# Designing a minibinder against a HIT family protein

The target is a member of the histidine triad (HIT) protein family, and the binder is a helical minibinder of 87 residues.

Target sequence: MVNYMCIFCEGISENQKLLETQYFYVVYDIDPIQYGHLLIISNNHFEDIRDLEEDVCLELFKIEKYLISILEDVFKVDGVTIVRNNGNIMDEGLHFHQHMIPRYERDGFWDNVKTSGRKIDTRSLKNKIQEYKKVMK

Starting binder sequence: SLKYQLAKLDMIISKAEQRVADNPEKISEEVKQELAEIRQMLESIQADFDAMDPKSEAAQRAIFLKIRDLIEILAFTTQAILQQAAQ

The two are predicted to dock like this:
Amino acid sequence: MVNYMCIFCEGISENQKLLETQYFYVVYDIDPIQYGHLLIISNNHFEDIRDLEEDVCLELFKIEKYLISILEDVFKVDGVTIVRNNGNIMDEGLHFHQHMIPRYERDGFWDNVKTSGRKIDTRSLKNKIQEYKKVMK
Amino acid sequence: SLKYQLAKLDMIISKAEQRVADNPEKISEEVKQELAEIRQMLESIQADFDAMDPKSEAAQRAIFLKIRDLIEILAFTTQAILQQAAQ
């Protein structure tokens, strides 16, 4: 599905695409946290990881490995943090995308995270997670 | 919406402008000039958006394509600013 007013469907020029595969393309983030901050963006308008078929997910993982290898082996970053917003916290006017953020020792990435005080009942969460074998049969 | 996208671009450009202002000797004149041109592009797009018939799909599409052109240039400029500021 294509959304004509979605930036990731129609608002990214071919010149920006560093890589394009069957299901994804790769660009620089326009609001980078660190130099080399990339996005892996789905070609089609999916909004959530749960919408992707298994072959699409497999290609995503292959691209992740490839980009990590380039960043670590060629550009000598200390690692790569991968972040994806799923659900209503994803910005409006976008679709499925994954951040690939170069990391360096003691770069402070996690030190400046601020959160609200809203909480989840962790015992209930544990119990629901442990239903996995029952649900996934 | 186009209005939301323009507001977000303004916020991203403002952040880049602040980073240049915080690191004036580190940022090249070429990159400063590119950012100034990007700001002018956004202002022009905003003016077109404010003046357009909000019901015209053709006008909305024309604005969207200008946003695409801005995003292309912005993507390279913001990476350059981060790299130079970190030196």
């Amino acid at each position: 599905m294509v959304n004509y007013m979605c930036i990731f469907c129609e608002g990214i020029s071919e010149n920006q695409k560093l890589l394009e595969t069957q299901y994804f393309y790769v660009v620089y983030d326009i609001d980078p946290i660190q130099y080399g901050h990339l996005l892996i963006i789905s070609n089609n308008h999916f909004e959530d990881i749960r919408d992707l078929e298994e072959d699409v997910c497999l290609e995503l993982f292959k691209i992740e490995k490839y980009l990590i290898s380039i960043l670590e082996d060629v550009f000598k970053v200390d690692g790569v943090t991968i972040v994806r917003n799923n659900g209503n916290i994803m910005d409006e006017g976008l679709h499925f995308h994954q951040h690939m953020i170069p990391r360096y020792e003691r770069d402070g990435f996690w030190d400046n995270v601020k959160t609200s005080g809203r909480k989840i009942d962790t015992r209930s969460l544990k119990n629901k997670i442990q239903e996995y074998k029952k649900v996934m049969k | 919406s186009l209005k939301y996208q323009l507001a977000k671009l303004d916020m991203i450009i403002s952040k880049a402008e602040q980073r240049v202002a915080d690191n004036p000797e580190k940022i090249s004149e070429e990159v400063k000039q590119e950012l100034a041109e990007i700001r002018q592009m956004l202002e022009s797009i905003q003016a077109d958006f404010d003046a357009m018939d909000p019901k015209s799909e053709a006008a909305q599409r024309a604005i969207f394509l200008k946003i695409r052109d801005l995003i292309e240039i912005l993507a390279f400029t913001t990476q350059a600013i981060l790299q130079q500021a970190a030196q």

The site consists mostly of loops and spans target residues Tyr4 to Gln16, Tyr28 to His37, and Asp91 to Gly93. The binder meets it with helices 1 and 3. All structures here are computed, so every effect on binding is a prediction rather than a measurement. Each step alters the working design, meaning the best binder so far.

## Lys8 to Thr and Phe64 to Tyr

The binder bearing these changes is predicted to engage the target less tightly than the starting design does. In helix 1, Thr8 loses the lysine's salt bridge to target Asp91. In helix 3, Phe64 lies across target Met5, Cys6, Ile7, Glu10 and Gly11. Tyrosine hydrogen bonds to the backbone of the last two but leaves the more hydrophobic residues, which may be a poor trade.

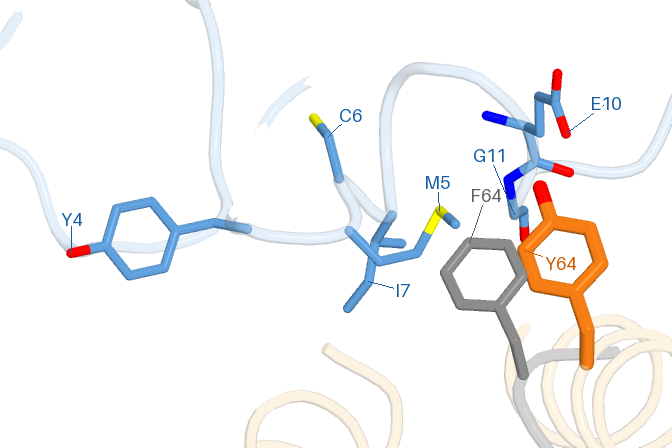
Phe64 to Tyr beside target Met5, Ile7, Glu10 and Gly11, with the old side chain gray, the new one orange and the target's residues blue. In every panel, a dashed line is a polar contact in that particular model; the text follows the consensus of the predictions, so the two can differ.

## Arg68 to Asp and Ile71 to Ser

This variant is expected to bind far less avidly than the working design. Asp68 gains hydrogen bonds to target Gln16 and the Ser13 backbone, but the small, polar Ser71 gives up contact with target Ile7. Lost hydrophobic contact, or a new negative charge near target Glu10, may outweigh those bonds.

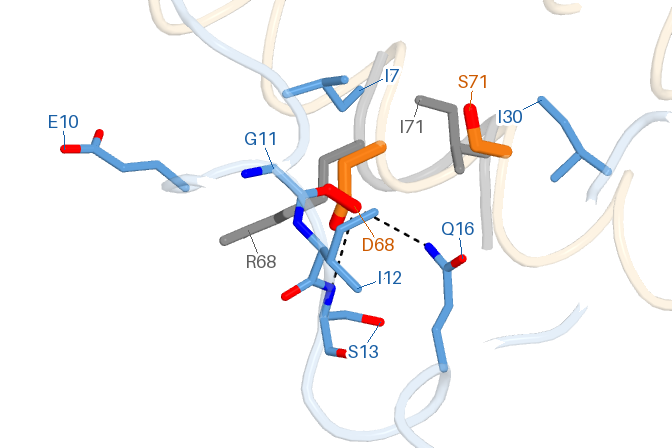
Arg68 to Asp and Ile71 to Ser, with target Ile7, Gly11, Ser13 and Gln16.

## Tyr4 to Trp and Ala75 to Leu

These changes seem to hurt predicted binding. Binder Trp4 rests against target Glu92 as the tyrosine does, while Leu75 reaches target Gln16, Tyr28 and Ile30, where alanine makes little contact. The contacts do not explain the decline.

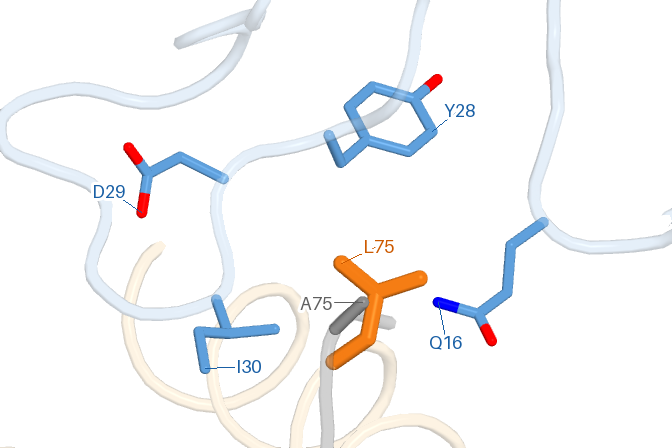
Ala75 to Leu among target Gln16, Tyr28 and Ile30.

## Gln79 to His and Leu82 to Asn

With these changes, the modelled binder holds the target less tightly than the working design does. His79 keeps the glutamine's contacts with target Tyr28, Pro32 and the Asp29 backbone. Asn82 trades the leucine's contacts with target Pro32 and Gln34 for Tyr35, suggesting that the proline ring prefers a nonpolar neighbour.

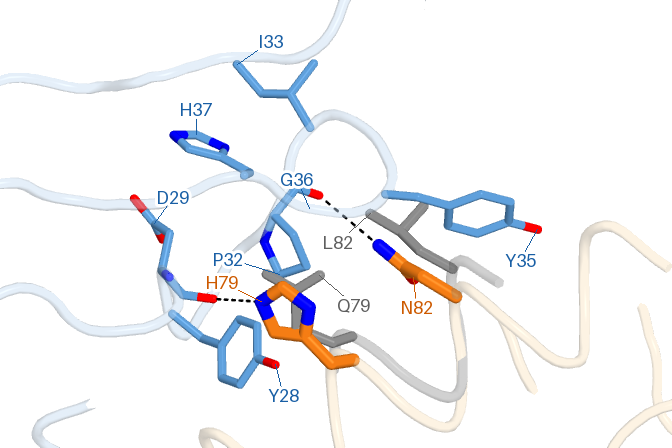
Gln79 to His and Leu82 to Asn, with target Tyr28, Pro32 and Tyr35.

## Leu74 to Gln and Ala75 to Asn

This variant is predicted to bind much less avidly than the working design. Gln74, like the leucine, only grazes target Ile30. Asn75 settles against that residue, while binder Thr78 loses its hold on it. Polar amides may be costly to bury beside this hydrophobic side chain.

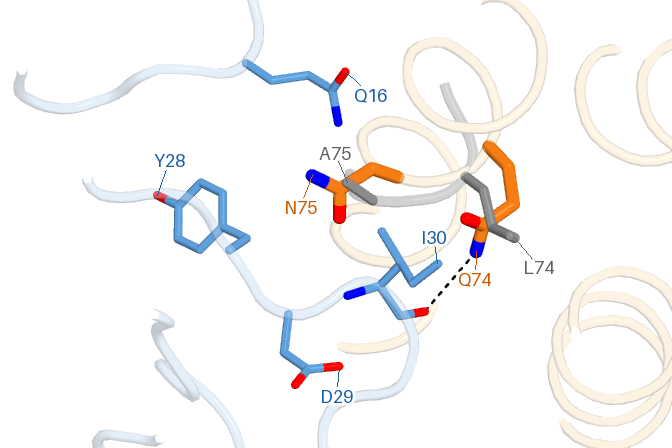
Leu74 to Gln and Ala75 to Asn near target Tyr28 and Ile30.

## Leu2 to His and Ile71 to Met

The pair appears to weaken computed binding. His2 still touches target Met5, and Met71 keeps target Ile7 while adding Ile30. Binder Arg61 loses its hydrogen bond to the backbone of target Tyr4. That loss, or a more polar partner for Met5, could contribute.

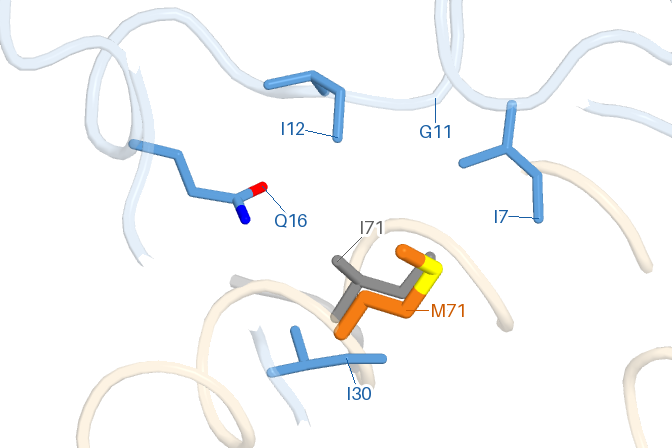
Ile71 to Met with target Ile7 and Ile30.

## Lys8 to His and Gln79 to Trp

The binder carrying these changes is expected to engage the target less tightly than the working design does. Trp79 retains the glutamine's contacts and extends to target Tyr35, Gly36 and His37. His8, probably mostly uncharged, loses the salt bridge to target Asp91, which may cost more than the larger ring gains.

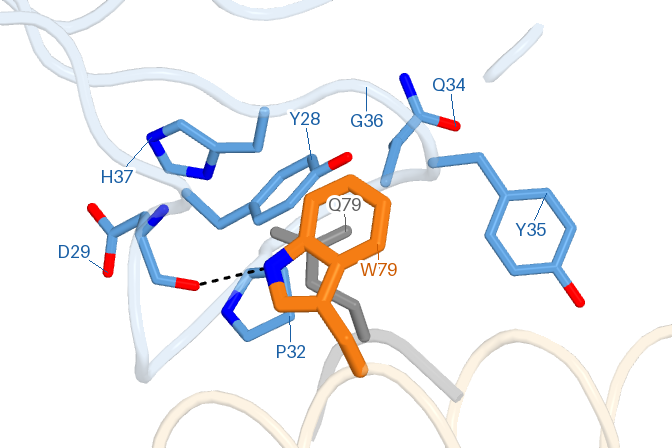
Gln79 to Trp with target Tyr28, Pro32, Tyr35 and His37.

## Ile71 to Trp and Gln79 to Met

This variant is predicted to bind about as well as the working design and is not carried forward. Trp71 adds target Ile30 to the Ile7 contact. Met79 gains target Tyr35 but loses the hydrogen bond to the Asp29 backbone, and binder Glu72 loses its bond to target Asn15. Nonpolar gains and polar losses may cancel.

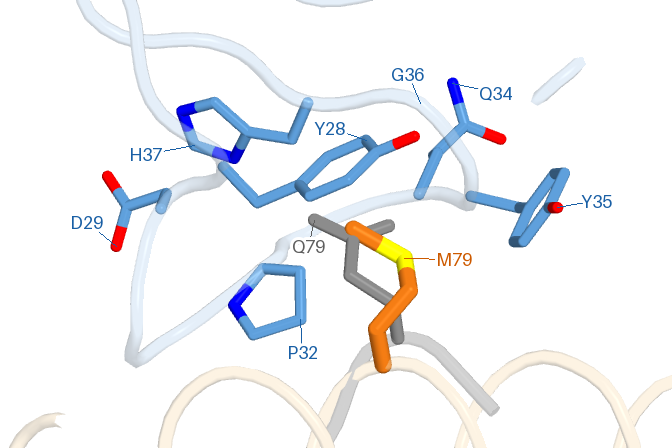
Gln79 to Met beside target Tyr28, Asp29, Pro32 and Tyr35.

## Gln5 to Met and Lys8 to Leu

These helix 1 changes seem to hurt modelled binding. Binder Met5 meets target Ile7 as the glutamine does, but Leu8 finds no lasting partner. The missing salt bridge to target Asp91 is a plausible cause, as with threonine and histidine here.

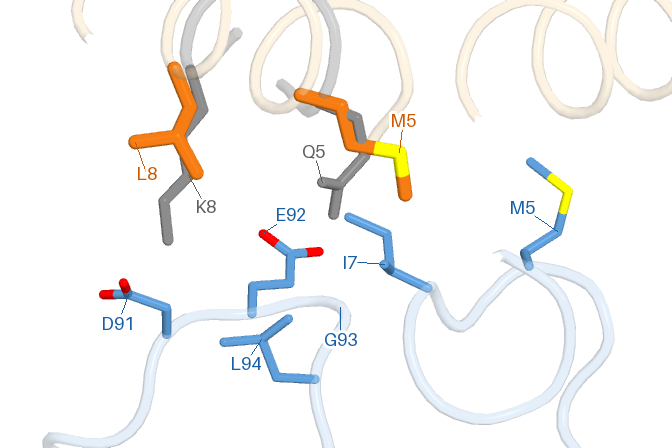
Gln5 to Met and Lys8 to Leu, with target Ile7, Asp91 and Glu92.

## Ile12 to Gly and Arg61 to Lys

The binder with these changes has a looser predicted grip than the working design. Lacking a side chain, Gly12 loses target Ile30 and Asp31 and may also destabilize helix 1. Lys61 merely brushes target Met5, giving up the arginine's salt bridge to target Glu10 and hydrogen bond to the target's Tyr4 backbone.

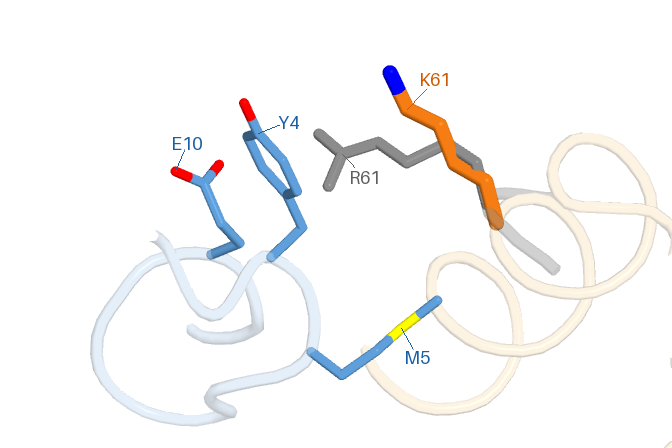
Arg61 to Lys near target Tyr4, Met5 and Glu10.

## Arg68 to Lys and Thr78 to Ala

This variant is expected to bind more avidly than the working design and takes its place. Lys68 keeps the positive charge and the contact with target Gly11, and adds a hydrogen bond to the Glu10 backbone. Ala78 gives up the threonine's bond to the backbone of target Ile30 and sits against Pro32, while binder Ile71 now reaches Ile30. Helix 3 may seat better, though neither change can be credited alone.

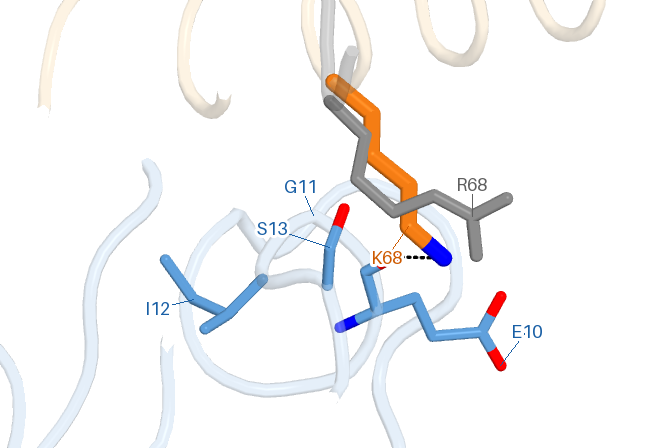
Arg68 to Lys beside target Glu10, Gly11 and Ser13.

## Phe64 to Asp and Lys68 to Tyr

These changes appear to harm predicted binding severely. Tyr68 preserves the lysine's contacts with target Glu10 and Gly11. Asp64 abandons the whole patch covered by phenylalanine and brings a negative charge close to target Glu10, so repulsion probably compounds the lost contact.

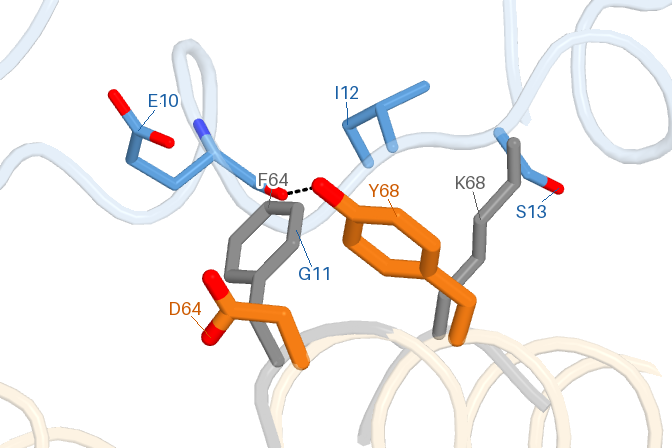
Phe64 to Asp and Lys68 to Tyr near target Glu10 and Gly11, with the old binder laid onto the new pose.

## Ile12 to Gln and Glu72 to Lys

The binder bearing this pair is computed to engage the target far less tightly than the working design does. Gln12 stays against target Ile30 and Asp31. Lys72 still touches target Ser13 and Gln16 but loses the glutamate's hydrogen bonds to Ser13 and Asn15. Those side chains may need an acceptor, which lysine's charged amine cannot be.

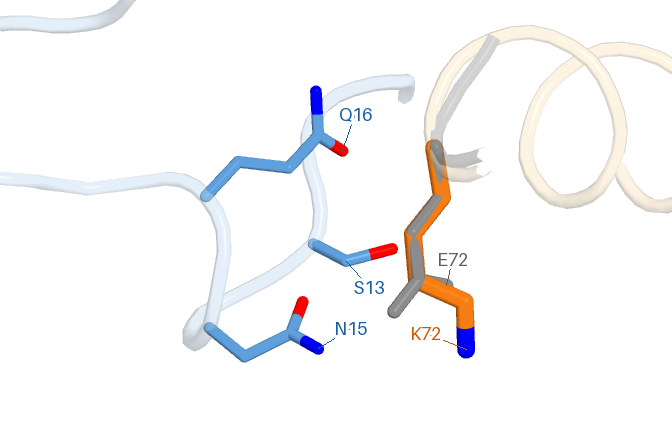
Glu72 to Lys with target Ser13, Asn15 and Gln16.

## Lys15 to Phe and Phe64 to Leu

This variant is predicted to bind much less avidly than the working design. Phe15, in helix 1, forfeits the salt bridge to target Asp31. Leu64 keeps only target Ile7 from the ring's patch, suggesting that hydrophobicity without a broad, flat face is not enough.

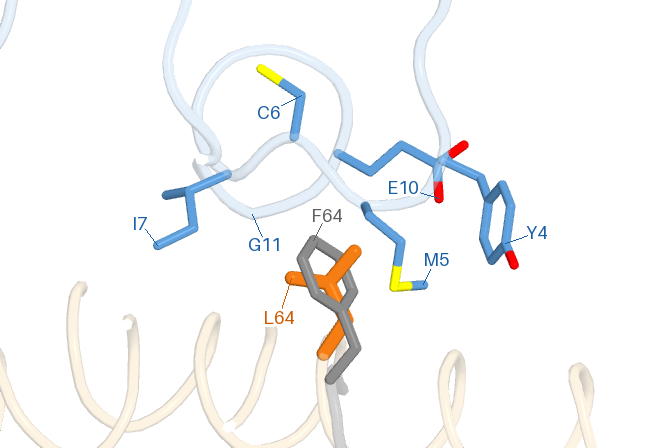
Phe64 to Leu near target Met5, Cys6, Ile7 and Glu10.

## Leu82 to Val and Gln83 to Tyr

These changes seem to help predicted binding, and both join the working design. Val82 keeps target Pro32 and Gln34 and adds Tyr35, which Tyr83 contacts as the glutamine does. Binder Gln79 also gains a hydrogen bond to the backbone of target His37. A compact side chain next to an aromatic ring may fit this loop more closely.

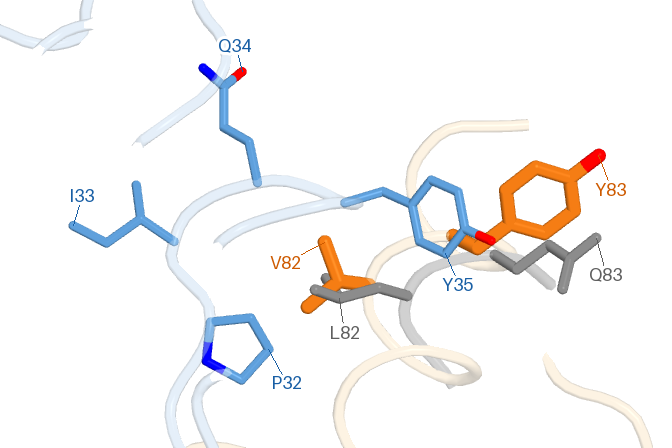
Leu82 to Val and Gln83 to Tyr, with target Pro32, Gln34 and Tyr35.

## Phe64 to Ser and Tyr83 to Asp

With these changes, the binder is expected to hold the target far less tightly than the working design does. Ser64 makes no lasting contact, leaving the patch around target Met5 and Ile7 without its ring. Asp83 still meets target Tyr35, though a carboxylate is probably a poorer partner for an aromatic surface.

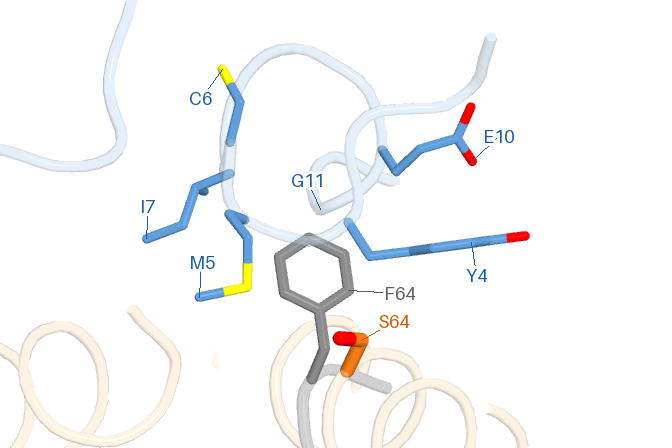
Phe64 to Ser with target Met5, Cys6, Ile7 and Glu10.

## Lys68 to Phe and Ile71 to Phe

This variant is modelled as binding far less avidly than the working design. Phe68 reaches target Ile7 but loses the hydrogen bond to the Glu10 backbone, while Phe71 keeps target Ile7 and Ile30. Binder Phe64 loses target Gly11, and binder Glu72 its bond to target Ser13. Although polar contacts form elsewhere, the added rings may crowd this face of helix 3.

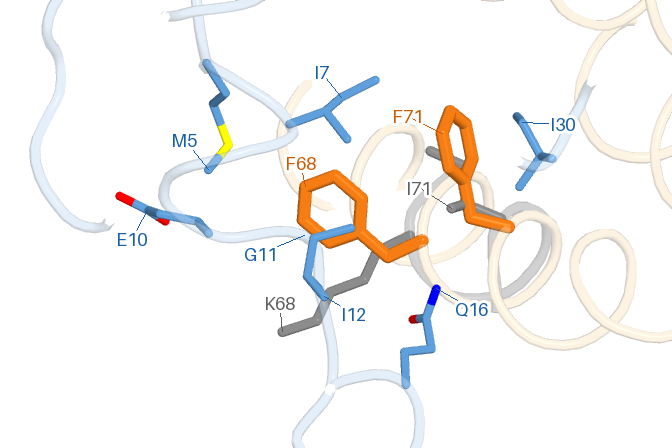
Lys68 to Phe and Ile71 to Phe, with target Ile7, Glu10, Gly11 and Ile30.

## Ser1 to Lys and Phe64 to Met

These changes seem to hurt computed binding. At the binder's N terminus, Lys1 reaches target Met5, whereas serine only skims Glu92. Met64 keeps target Met5 and Glu10 but loses Cys6, Ile7 and Gly11, and binder Lys68 loses its backbone bond to Glu10. A flexible chain apparently replaces the ring only in part.

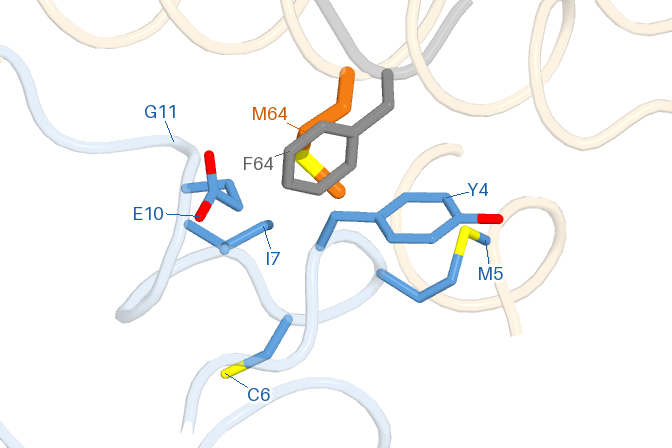
Phe64 to Met beside target Met5, Ile7 and Glu10.

## The final design

The best design overall carries Arg68 to Lys, Thr78 to Ala, Leu82 to Val and Gln83 to Tyr. It is predicted to bind far better than the starting design, with a confidently modelled interface.

Final binder sequence: SLKYQLAKLDMIISKAEQRVADNPEKISEEVKQELAEIRQMLESIQADFDAMDPKSEAAQRAIFLKIKDLIEILAFTAQAIVYQAAQ

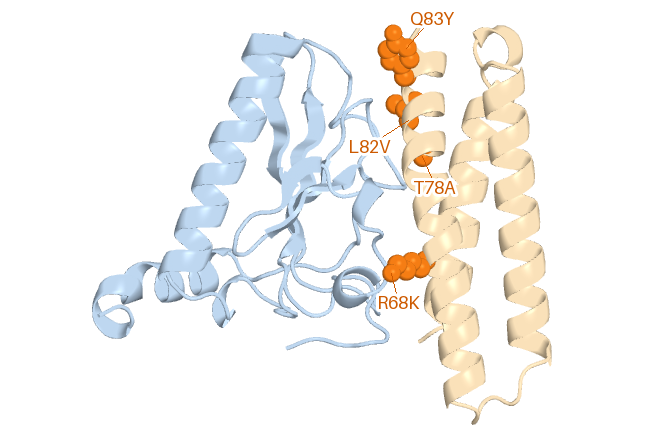
The final complex, with the target pale blue, the binder pale orange and the side chains that differ from the start as orange spheres.

## What this target wants from a binder

Because the changes come in pairs, preferences at single positions are inferences. On binder helix 3, the predictions favor phenylalanine at 64, spread over the target patch from Met5 to Gly11, and a hydrophobic residue such as isoleucine at 71, against target Ile7 and Ile30. Alongside these, they favor lysine at 68 for the target's Glu10 backbone and glutamate at 72 for its Ser13 and Asn15. Facing the target loop around Pro32 and Tyr35, the favored set is a small Ala78, a Gln79 that bonds to the backbone, a compact Val82 and an aromatic Tyr83.

On binder helix 1, they favor lysines at 8 and 15 to pair with target Asp91 and Asp31, with Ile12 against target Ile30.

The predictions argue against removing those charges, replacing Phe64, reversing the charge at 72, or placing aromatic rings at both 68 and 71. Polar residues at 71, 74, 75 and 82 also accompany weaker predicted binding, and touching more of the target does not by itself improve a design.